Biochemist: Which residue stands out at this site?

Structural biologist: An aspartate on a strand, holding its charge beside a patch of valines and leucines.

Biochemist: It belongs to our target, a 4'-phosphopantetheinyl transferase domain-containing protein from Enterococcus: MLHQVINILKEQTGIETTEKDWGFESVTAEREELDPAIIQISKTELPSLVMTHLFVYVDQELGKDYVVYFLTDINSEHEFTRGLLIEGKLQWDLNGGSHD

The starting binder is an antibody Fv, numbered sequentially along each chain: VH: DVQLQESGPSLVKPSQTLSLTCSVTGDLLALYNWSWIRKFPGNRLEYMGYVFGTIAKDYNPSLKSRISITRDTSKNQYYLDLNSVTTEDTATYYCANVLSYYWGQGTLVTVSA VL: DIVLTQSPATLSVTPGNSVSLSCRASQSVSNDLHWYQQKSHESPRLLIKYASTLDSGIPSRFRGRGRGTRFRLSINSVETEDFGMYFCQQGYVLRQTFGGGTKLEIK

Computed backbone of the complex, before any changes:
């Protein structure tokens, strides 16, 4: 998953990072807890509980954050969607592509 | 290690806005789950709200019309704004990343005329 | 919301005796149930994570167990520094919630 995160950032922004640059949190969420303005996937495509994986890189010089998220099933490795946020704005996702 | 410190006024008048700052120090904002929690007189803890990497954000329904949690990544700070306070909002306020068990020291805020 | 119900609300105990505190969840939280101690004017101190794992530096007289909806915290041979509030907290979903607390006080 982290190798994919590094590649997503590089492909979408040209920024190269290593494993040391990224923080990681993963937690089960109720689908109603997810922000539908950001996670652009139909709630009918999500089970009531989803595993959320959040990878965060902060560019210390610019003070910008880069977030790569994955939504997966809690019982399998099935992935519903993934996306890249820059300063909290969705830049790219698996369903809609680039949003800039 | 990550350290959290709350700052803001210790006394606020009814109907005003309570504004608190959580300053984060240590190794990055790598952990993006930040919560505000308060402890009332009588020792009850109340979860106020959280943000999780902008993909999720939620507020306690009892506070939803009055609360805002925001961040400034360049300053490594999270903010709590609670509008239209009453004496029932007197509490010790904590910022926390509960998933990683980091808590601030807490700041007592008294709401009094 | 996942509601956590702690009982009893207050425990009075003579130092040297043992106690057990209960936390019940309104739905399964698997083992994502954590125990905190809080003394007056202090921040919550993590005691036990994931139902049964002692945090670093916590005395072995503290013991947690449970899974799903029913959890217990035990303190063998209570010491005077153990008096204070005890809270359970679930981390199973993003909207984390706390129990109402159990006050442990000297008898």
């Amino acid at each position: 998953m982290l190798h994919q995160v590094i590649n997503i950032l590089k492909e979408q922004t040209g920024i190269e990072t290593t494993e040391k640059d990224w923080g990681f949190e993963s937690v089960t969420a109720e689908r109603e807890e997810l922000d539908p303005a950001i996670i652009q996937i139909s709630k009918t495509e999500l089970p009531s509980l989803v595993m959320t994986h959040l990878f965060v890189y902060v560019d210390q010089e610019l003070g910008k954050d880069y977030v790569v998220y994955f939504l997966t099933d809690i019982n399998s490795e099935h992935e519903f969607t993934r996306g890249l946020l820059i300063e909290g704005k969705l830049q790219w996702d698996l369903n809609g592509g680039s949003h800039d | 290690d990550v350290q959290l410190q709350e700052s803001g006024p210790s006394l606020v008048k009814p109907s005003q806005t309570l504004s608190l700052t959580c300053s984060v120090t240590g190794d990055l904002l790598a952990l993006y789950n930040w919560s505000w929690i308060r402890k009332f007189p009588g020792n009850r803890l109340e979860y106020m709200g959280y943000v999780f990497g902008t993909i999720a954000k939620d507020y306690n329904p009892s506070l939803k019309s009055r609360i805002s949690i925001t961040r400034d990544t360049s300053k490594n700070q999270y903010y709590l704004d609670l509008n239209s306070v009453t004496t029932e909002d007197t509490a010790t306020y904590y910022c926390a990343n509960v998933l990683s068990y980091y808590w601030g020291q807490g700041t007592l805020v008294t709401v009094s005329a | 919301d996942i509601v956590l119900t702690q009982s009893p609300a207050t425990l009075s105990v003579t130092p040297g005796n043992s106690v057990s505190l209960s936390c019940r969840a309104s739905q399964s939280v698997s083992n994502d149930l954590h125990w905190y101690q809080q003394k007056s004017h202090e921040s919550p101190r993590l005691l036990i994570k994931y139902a049964s794992t002692l945090d670093s530096g916590i005395p072995s007289r503290f013991r947690g167990r449970g899974r799903g909806t029913r959890f217990r915290l035990s303190i063998n041979s209570v010491e005077t520094e153990d008096f204070g509030m005890y809270f359970c907290q679930q981390g199973y979903v993003l909207r984390q919630t706390f129990g109402g607390g159990t006050k442990l006080e000297i008898k």

Structural biologist: The structures and the direction of every affinity change are computed, and no measurement confirms them.

Biochemist: The first round is heavy-chain I55W, in CDR-H2. The isoleucine rests against target I39, T52, L54 and Y69, and its backbone hydrogen-bonds to that of D35. What happens?

Structural biologist: The mutation is expected to reduce affinity. No reliable binding arrangement emerges, so I can only infer that tryptophan is too bulky for this largely hydrophobic spot.

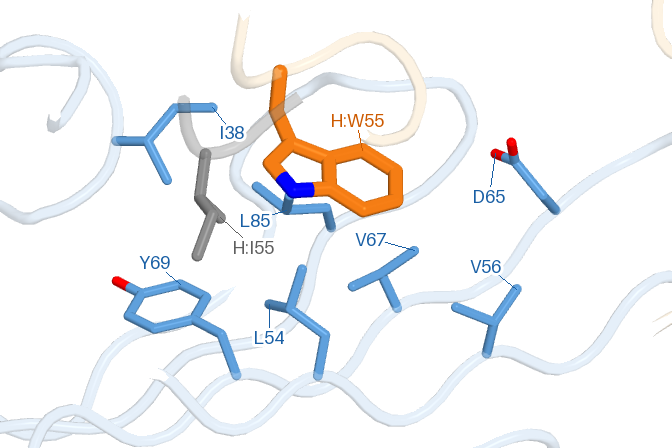
Heavy-chain I55W, with the old side chain gray, the new one orange, and target residues including L54, V67 and Y69 blue. Throughout, dashed lines are the polar contacts of just the one model drawn; a bond that most other predictions lack is treated as absent in the text.

Biochemist: What about glutamate among those same neighbours, heavy-chain I55E?

Structural biologist: Predicted affinity falls, and the antibody's placement is uncertain. Burying a carboxylate among nonpolar side chains is probably costly.

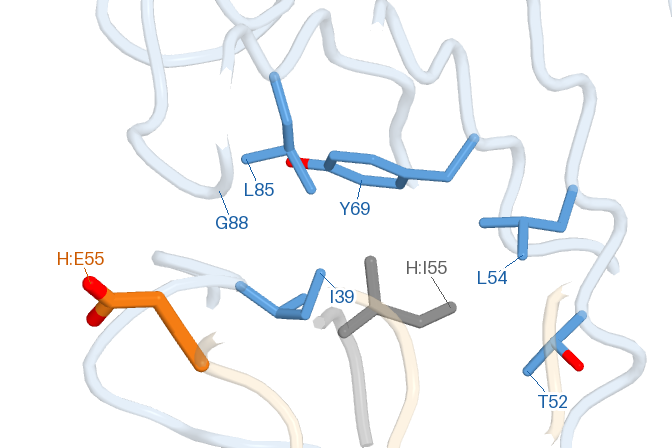
Heavy-chain I55E laid onto the earlier design's pose, near target I39, T52, L54 and Y69.

Biochemist: Next door, heavy-chain A56 touches target L34. How does A56I fare?

Structural biologist: Affinity is expected to stay about the same, so alanine remains. Isoleucine meets target E33 and T52 instead, and nearby residues gain contacts, apparently without net benefit.

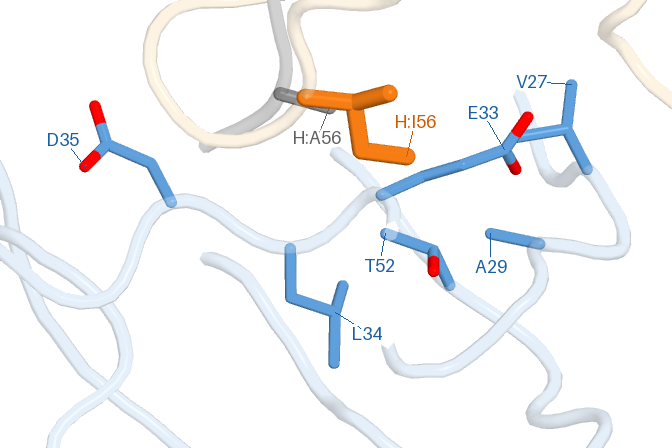
Heavy-chain A56I with target E33, L34 and T52.

Biochemist: Heavy-chain F52 lies across target E25, V27 and L54. And F52S?

Structural biologist: That is expected to reduce affinity. The complex cannot be modelled with confidence, but serine presumably leaves bare the strand surface that the ring covers.

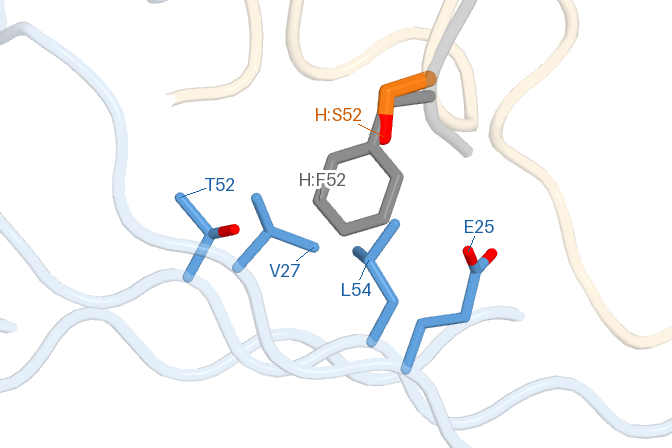
Heavy-chain F52S with target E25, V27, T52 and L54.

Biochemist: Now heavy-chain Y32D and L99E together. The CDR-H1 tyrosine touches target V56 and hydrogen-bonds to D65, while the CDR-H3 leucine meets target E25 and V27.

Structural biologist: Lower affinity is predicted, with no dependable structure. Both add negative charge near target acids, so repulsion is plausible, though neither can be blamed alone.

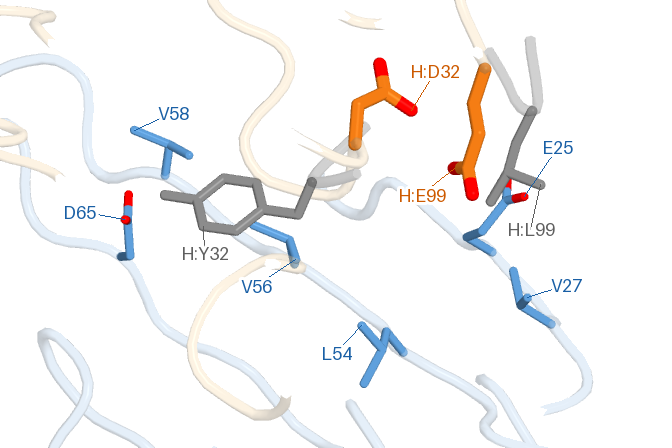
Heavy-chain Y32D and L99E with target E25, V27, V56 and D65.

Biochemist: What of heavy-chain I55R with light-chain L94S? That isoleucine sits by target I39 and L54. The CDR-L3 leucine covers target V27 and A29 and pairs backbones with T28.

Structural biologist: The pair is expected to reduce affinity. Its contacts are unresolved, but replacing greasy side chains with polar ones likely sacrifices packing.

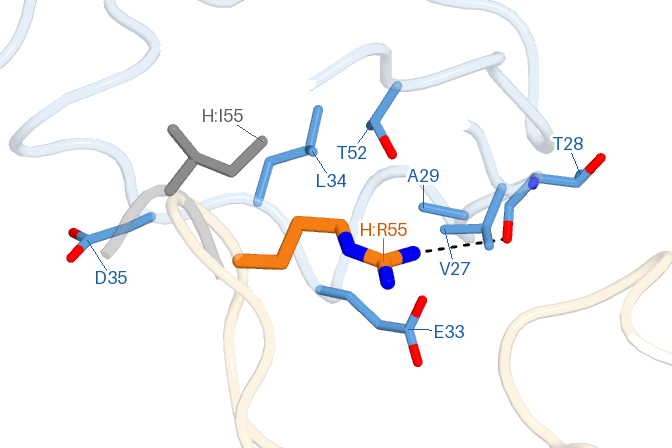
Heavy-chain I55R with target E33, L34, D35 and T52.

Biochemist: Heavy-chain T54 leans on target G88, in a loop. Does T54I matter?

Structural biologist: Predicted affinity hardly moves, and threonine stays. Isoleucine keeps that contact and reaches target L85, which seems to add little.

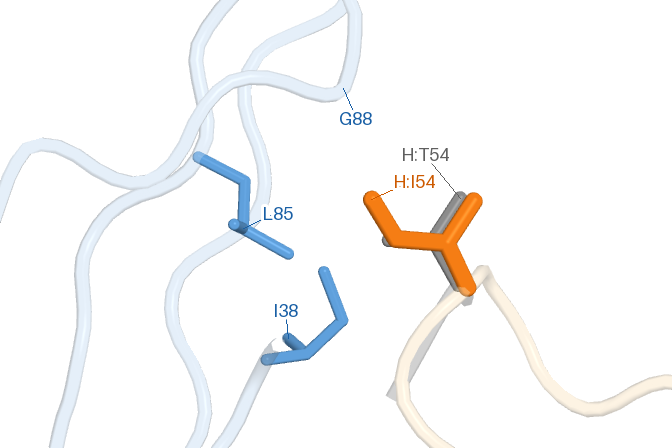
Heavy-chain T54I with target I38, L85 and G88.

Biochemist: Then heavy-chain G53M with light-chain L94W. The glycine only grazes target L54 and L85, and the leucine lies on target V27 and A29.

Structural biologist: Together they are expected to reduce affinity. No convincing complex appears. Crowding is possible, but I cannot assign it to either mutation.

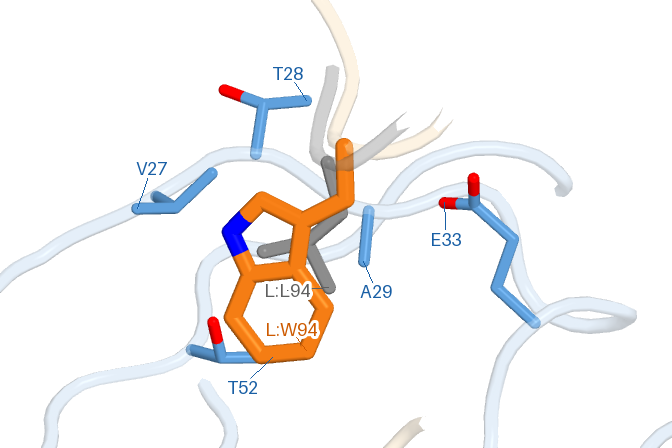
Light-chain L94W with target V27, T28 and A29.

Biochemist: Light-chain V93 brushes target V27, T28, E30, E33 and L49. What does V93D do?

Structural biologist: Weaker binding is predicted. The geometry is uncertain, although an aspartate near those target glutamates would probably be repelled.

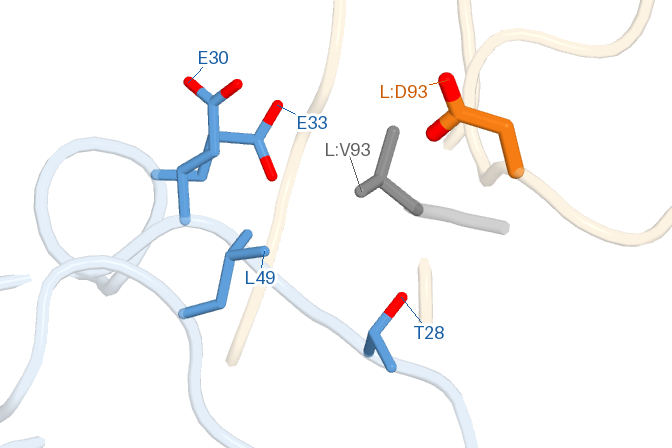
Light-chain V93D with target T28, E30, E33 and L49.

Biochemist: And heavy-chain Y50L with I55E? The tyrosine hydrogen-bonds to target E33, and the isoleucine fills the space by target I39 and L54.

Structural biologist: This is expected to reduce affinity, leaving the starting antibody as the best design so far. No trustworthy pose results. Leucine cannot make that hydrogen bond, but I55E is unfavorable by itself, so the effect of Y50L is unknown.

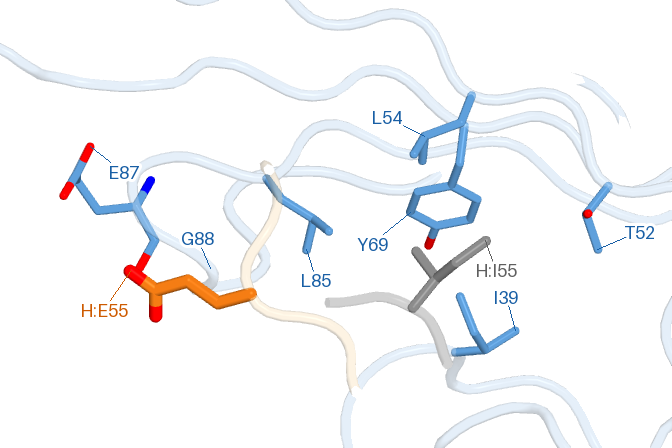
Heavy-chain I55E laid onto the earlier design's pose, near target I39, L54, Y69 and L85.

Biochemist: In CDR-H1, heavy-chain N33 has only glancing contact with target E25. What about N33Q?

Structural biologist: No real change in affinity is expected, and it is not kept. The longer amide still just skims that glutamate, which may explain why, even though heavy-chain Y32 gains contact with target L54.

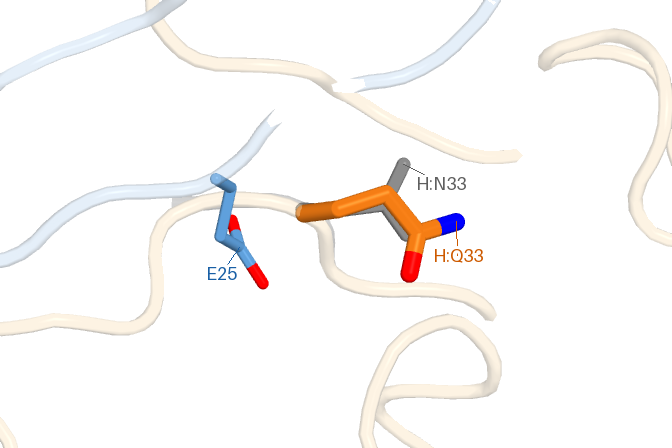
Heavy-chain N33Q with target E25.

Biochemist: This round combines heavy-chain Y32L and light-chain Y92R. The former tyrosine engages target V56 and D65, while the latter lightly touches target V27, T28 and L49.

Structural biologist: The combination is expected to enhance affinity and becomes the best design so far. Leucine keeps target V56 but gives up D65, and arginine only brushes target T28, L49 and I74. The light-chain L94 backbone gains a hydrogen bond to target E33, while heavy-chain F52 and A56 lose target E25 and L34, respectively. Positive charge may suit this acidic surface, but the contacts offer no clear explanation, and neither mutation earns separate credit.

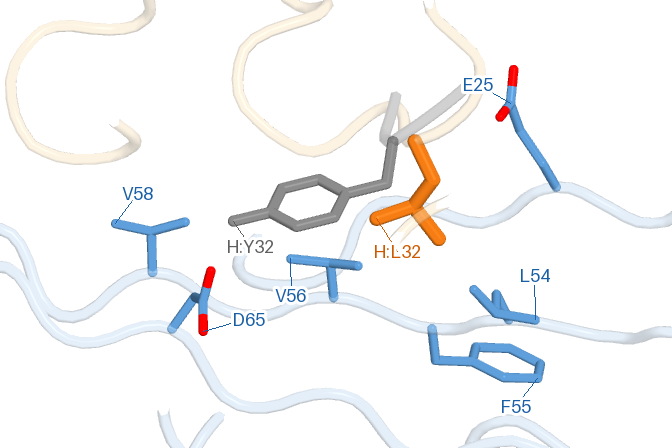
Heavy-chain Y32L with target L54, V56 and D65.

Biochemist: With both carried forward, heavy-chain G53 scarcely reaches target L54. What follows from G53Y?

Structural biologist: It is expected to enhance affinity greatly, and it is kept. The tyrosine settles against target L54, D65, V67, L85 and G88, hydrogen-bonding to D65 and the G88 backbone. Heavy-chain T54 also bonds to that backbone, and heavy-chain F52 regains target E25. The ring probably fills vacant hydrophobic space while satisfying polar groups at its rim. That seems to outweigh heavy-chain D58 approaching the like-charged target E33, and light-chain L94 losing its bond there.

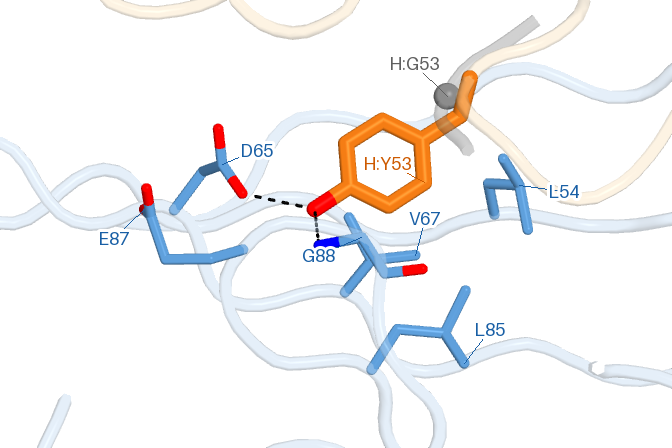
Heavy-chain G53Y with target L54, D65, V67, L85 and G88.

Biochemist: On that design, how about heavy-chain S100V with light-chain L94F? The CDR-H3 serine grazes target E25, and the leucine rests on target V27 and A29.

Structural biologist: Affinity is expected to drop, so both are discarded. Valine finds no consistent partner, and phenylalanine keeps target V27 but loses A29. Leucine may fit there better, though the paired mutation leaves that open.

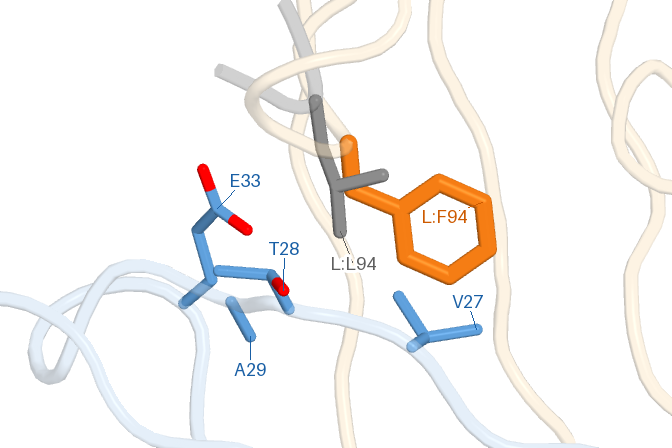
Light-chain L94F with target V27, T28 and A29.

Biochemist: Heavy-chain L29, in CDR-H1, sits at the fringe of target G23 and V56. And L29I?

Structural biologist: This is expected to enhance affinity and joins the best design so far. Isoleucine itself makes no lasting target contact. Heavy-chain A30 shifts from target G23 to V56, and heavy-chain D58 no longer crowds target E33. The benefit may be indirect, through the loop's shape.

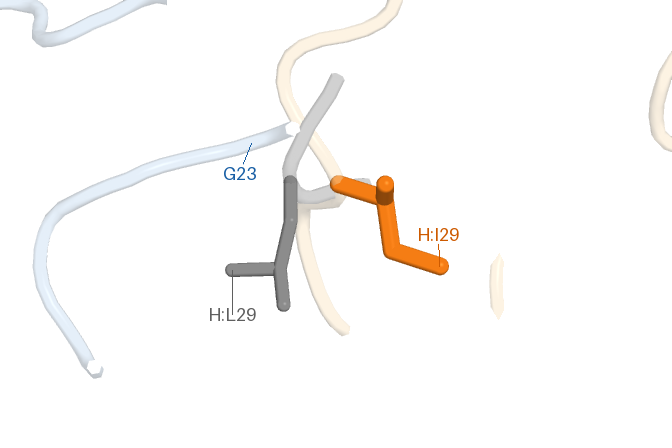
Heavy-chain L29I with target G23.

Biochemist: Nearby, heavy-chain L31 lies against target E25. What does L31R bring?

Structural biologist: It is expected to reduce affinity sharply. Arginine reaches target V58 and forms a salt bridge with D65, and other contacts appear. However, heavy-chain L32 and N33 lose their backbone hydrogen bonds to target E25, and heavy-chain A30 leaves target V56. The salt bridge probably comes at the price of displacing CDR-H1.

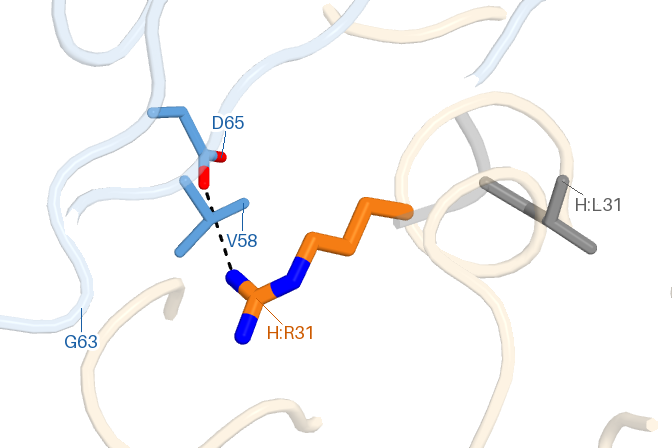
Heavy-chain L31R, with the old binder laid onto the new pose, near target V58, G63 and D65.

Biochemist: Which design is best overall?

Structural biologist: The one carrying heavy-chain L29I, Y32L and G53Y with light-chain Y92R. Its interface is confidently modelled, and its predicted affinity is far above the start: VH: DVQLQESGPSLVKPSQTLSLTCSVTGDLIALLNWSWIRKFPGNRLEYMGYVFYTIAKDYNPSLKSRISITRDTSKNQYYLDLNSVTTEDTATYYCANVLSYYWGQGTLVTVSA VL: DIVLTQSPATLSVTPGNSVSLSCRASQSVSNDLHWYQQKSHESPRLLIKYASTLDSGIPSRFRGRGRGTRFRLSINSVETEDFGMYFCQQGRVLRQTFGGGTKLEIK

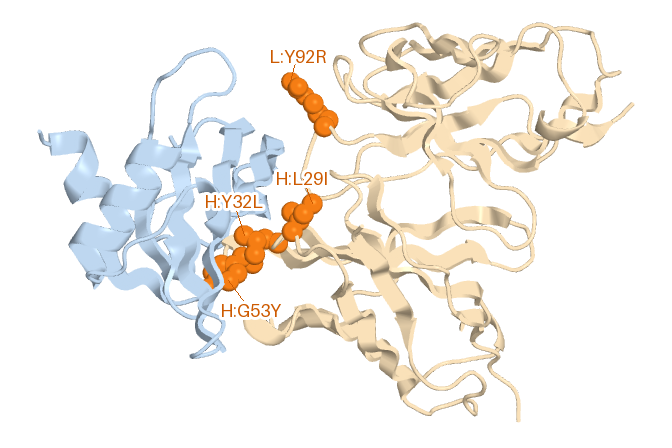
The whole final complex, with the target pale blue, the binder pale orange, and side chains that differ from the start as orange spheres.

Biochemist: So what does this target want?

Structural biologist: The predictions favor a hydrophobic CDR-H2 with well-placed hydrogen bonds. That means aromatic heavy-chain F52 over target V27 and L54, heavy-chain Y53 spanning target D65 to G88, and branched, nonpolar heavy-chain I55 against target I39 and L54.

Around that core, they favor leucines at heavy-chain 32, on target V56, and light-chain 94, on target V27 and A29. The target's acids find partners too: E25 in the CDR-H1 backbone, E33 in heavy-chain Y50 and the CDR-L3 backbone, and D65 in heavy-chain R71.

They argue against adding acids near those carboxylates, shrinking heavy-chain F52 to serine, putting bulk or charge at heavy-chain 55, or gaining a salt bridge at the expense of the CDR-H1 backbone hydrogen bonds.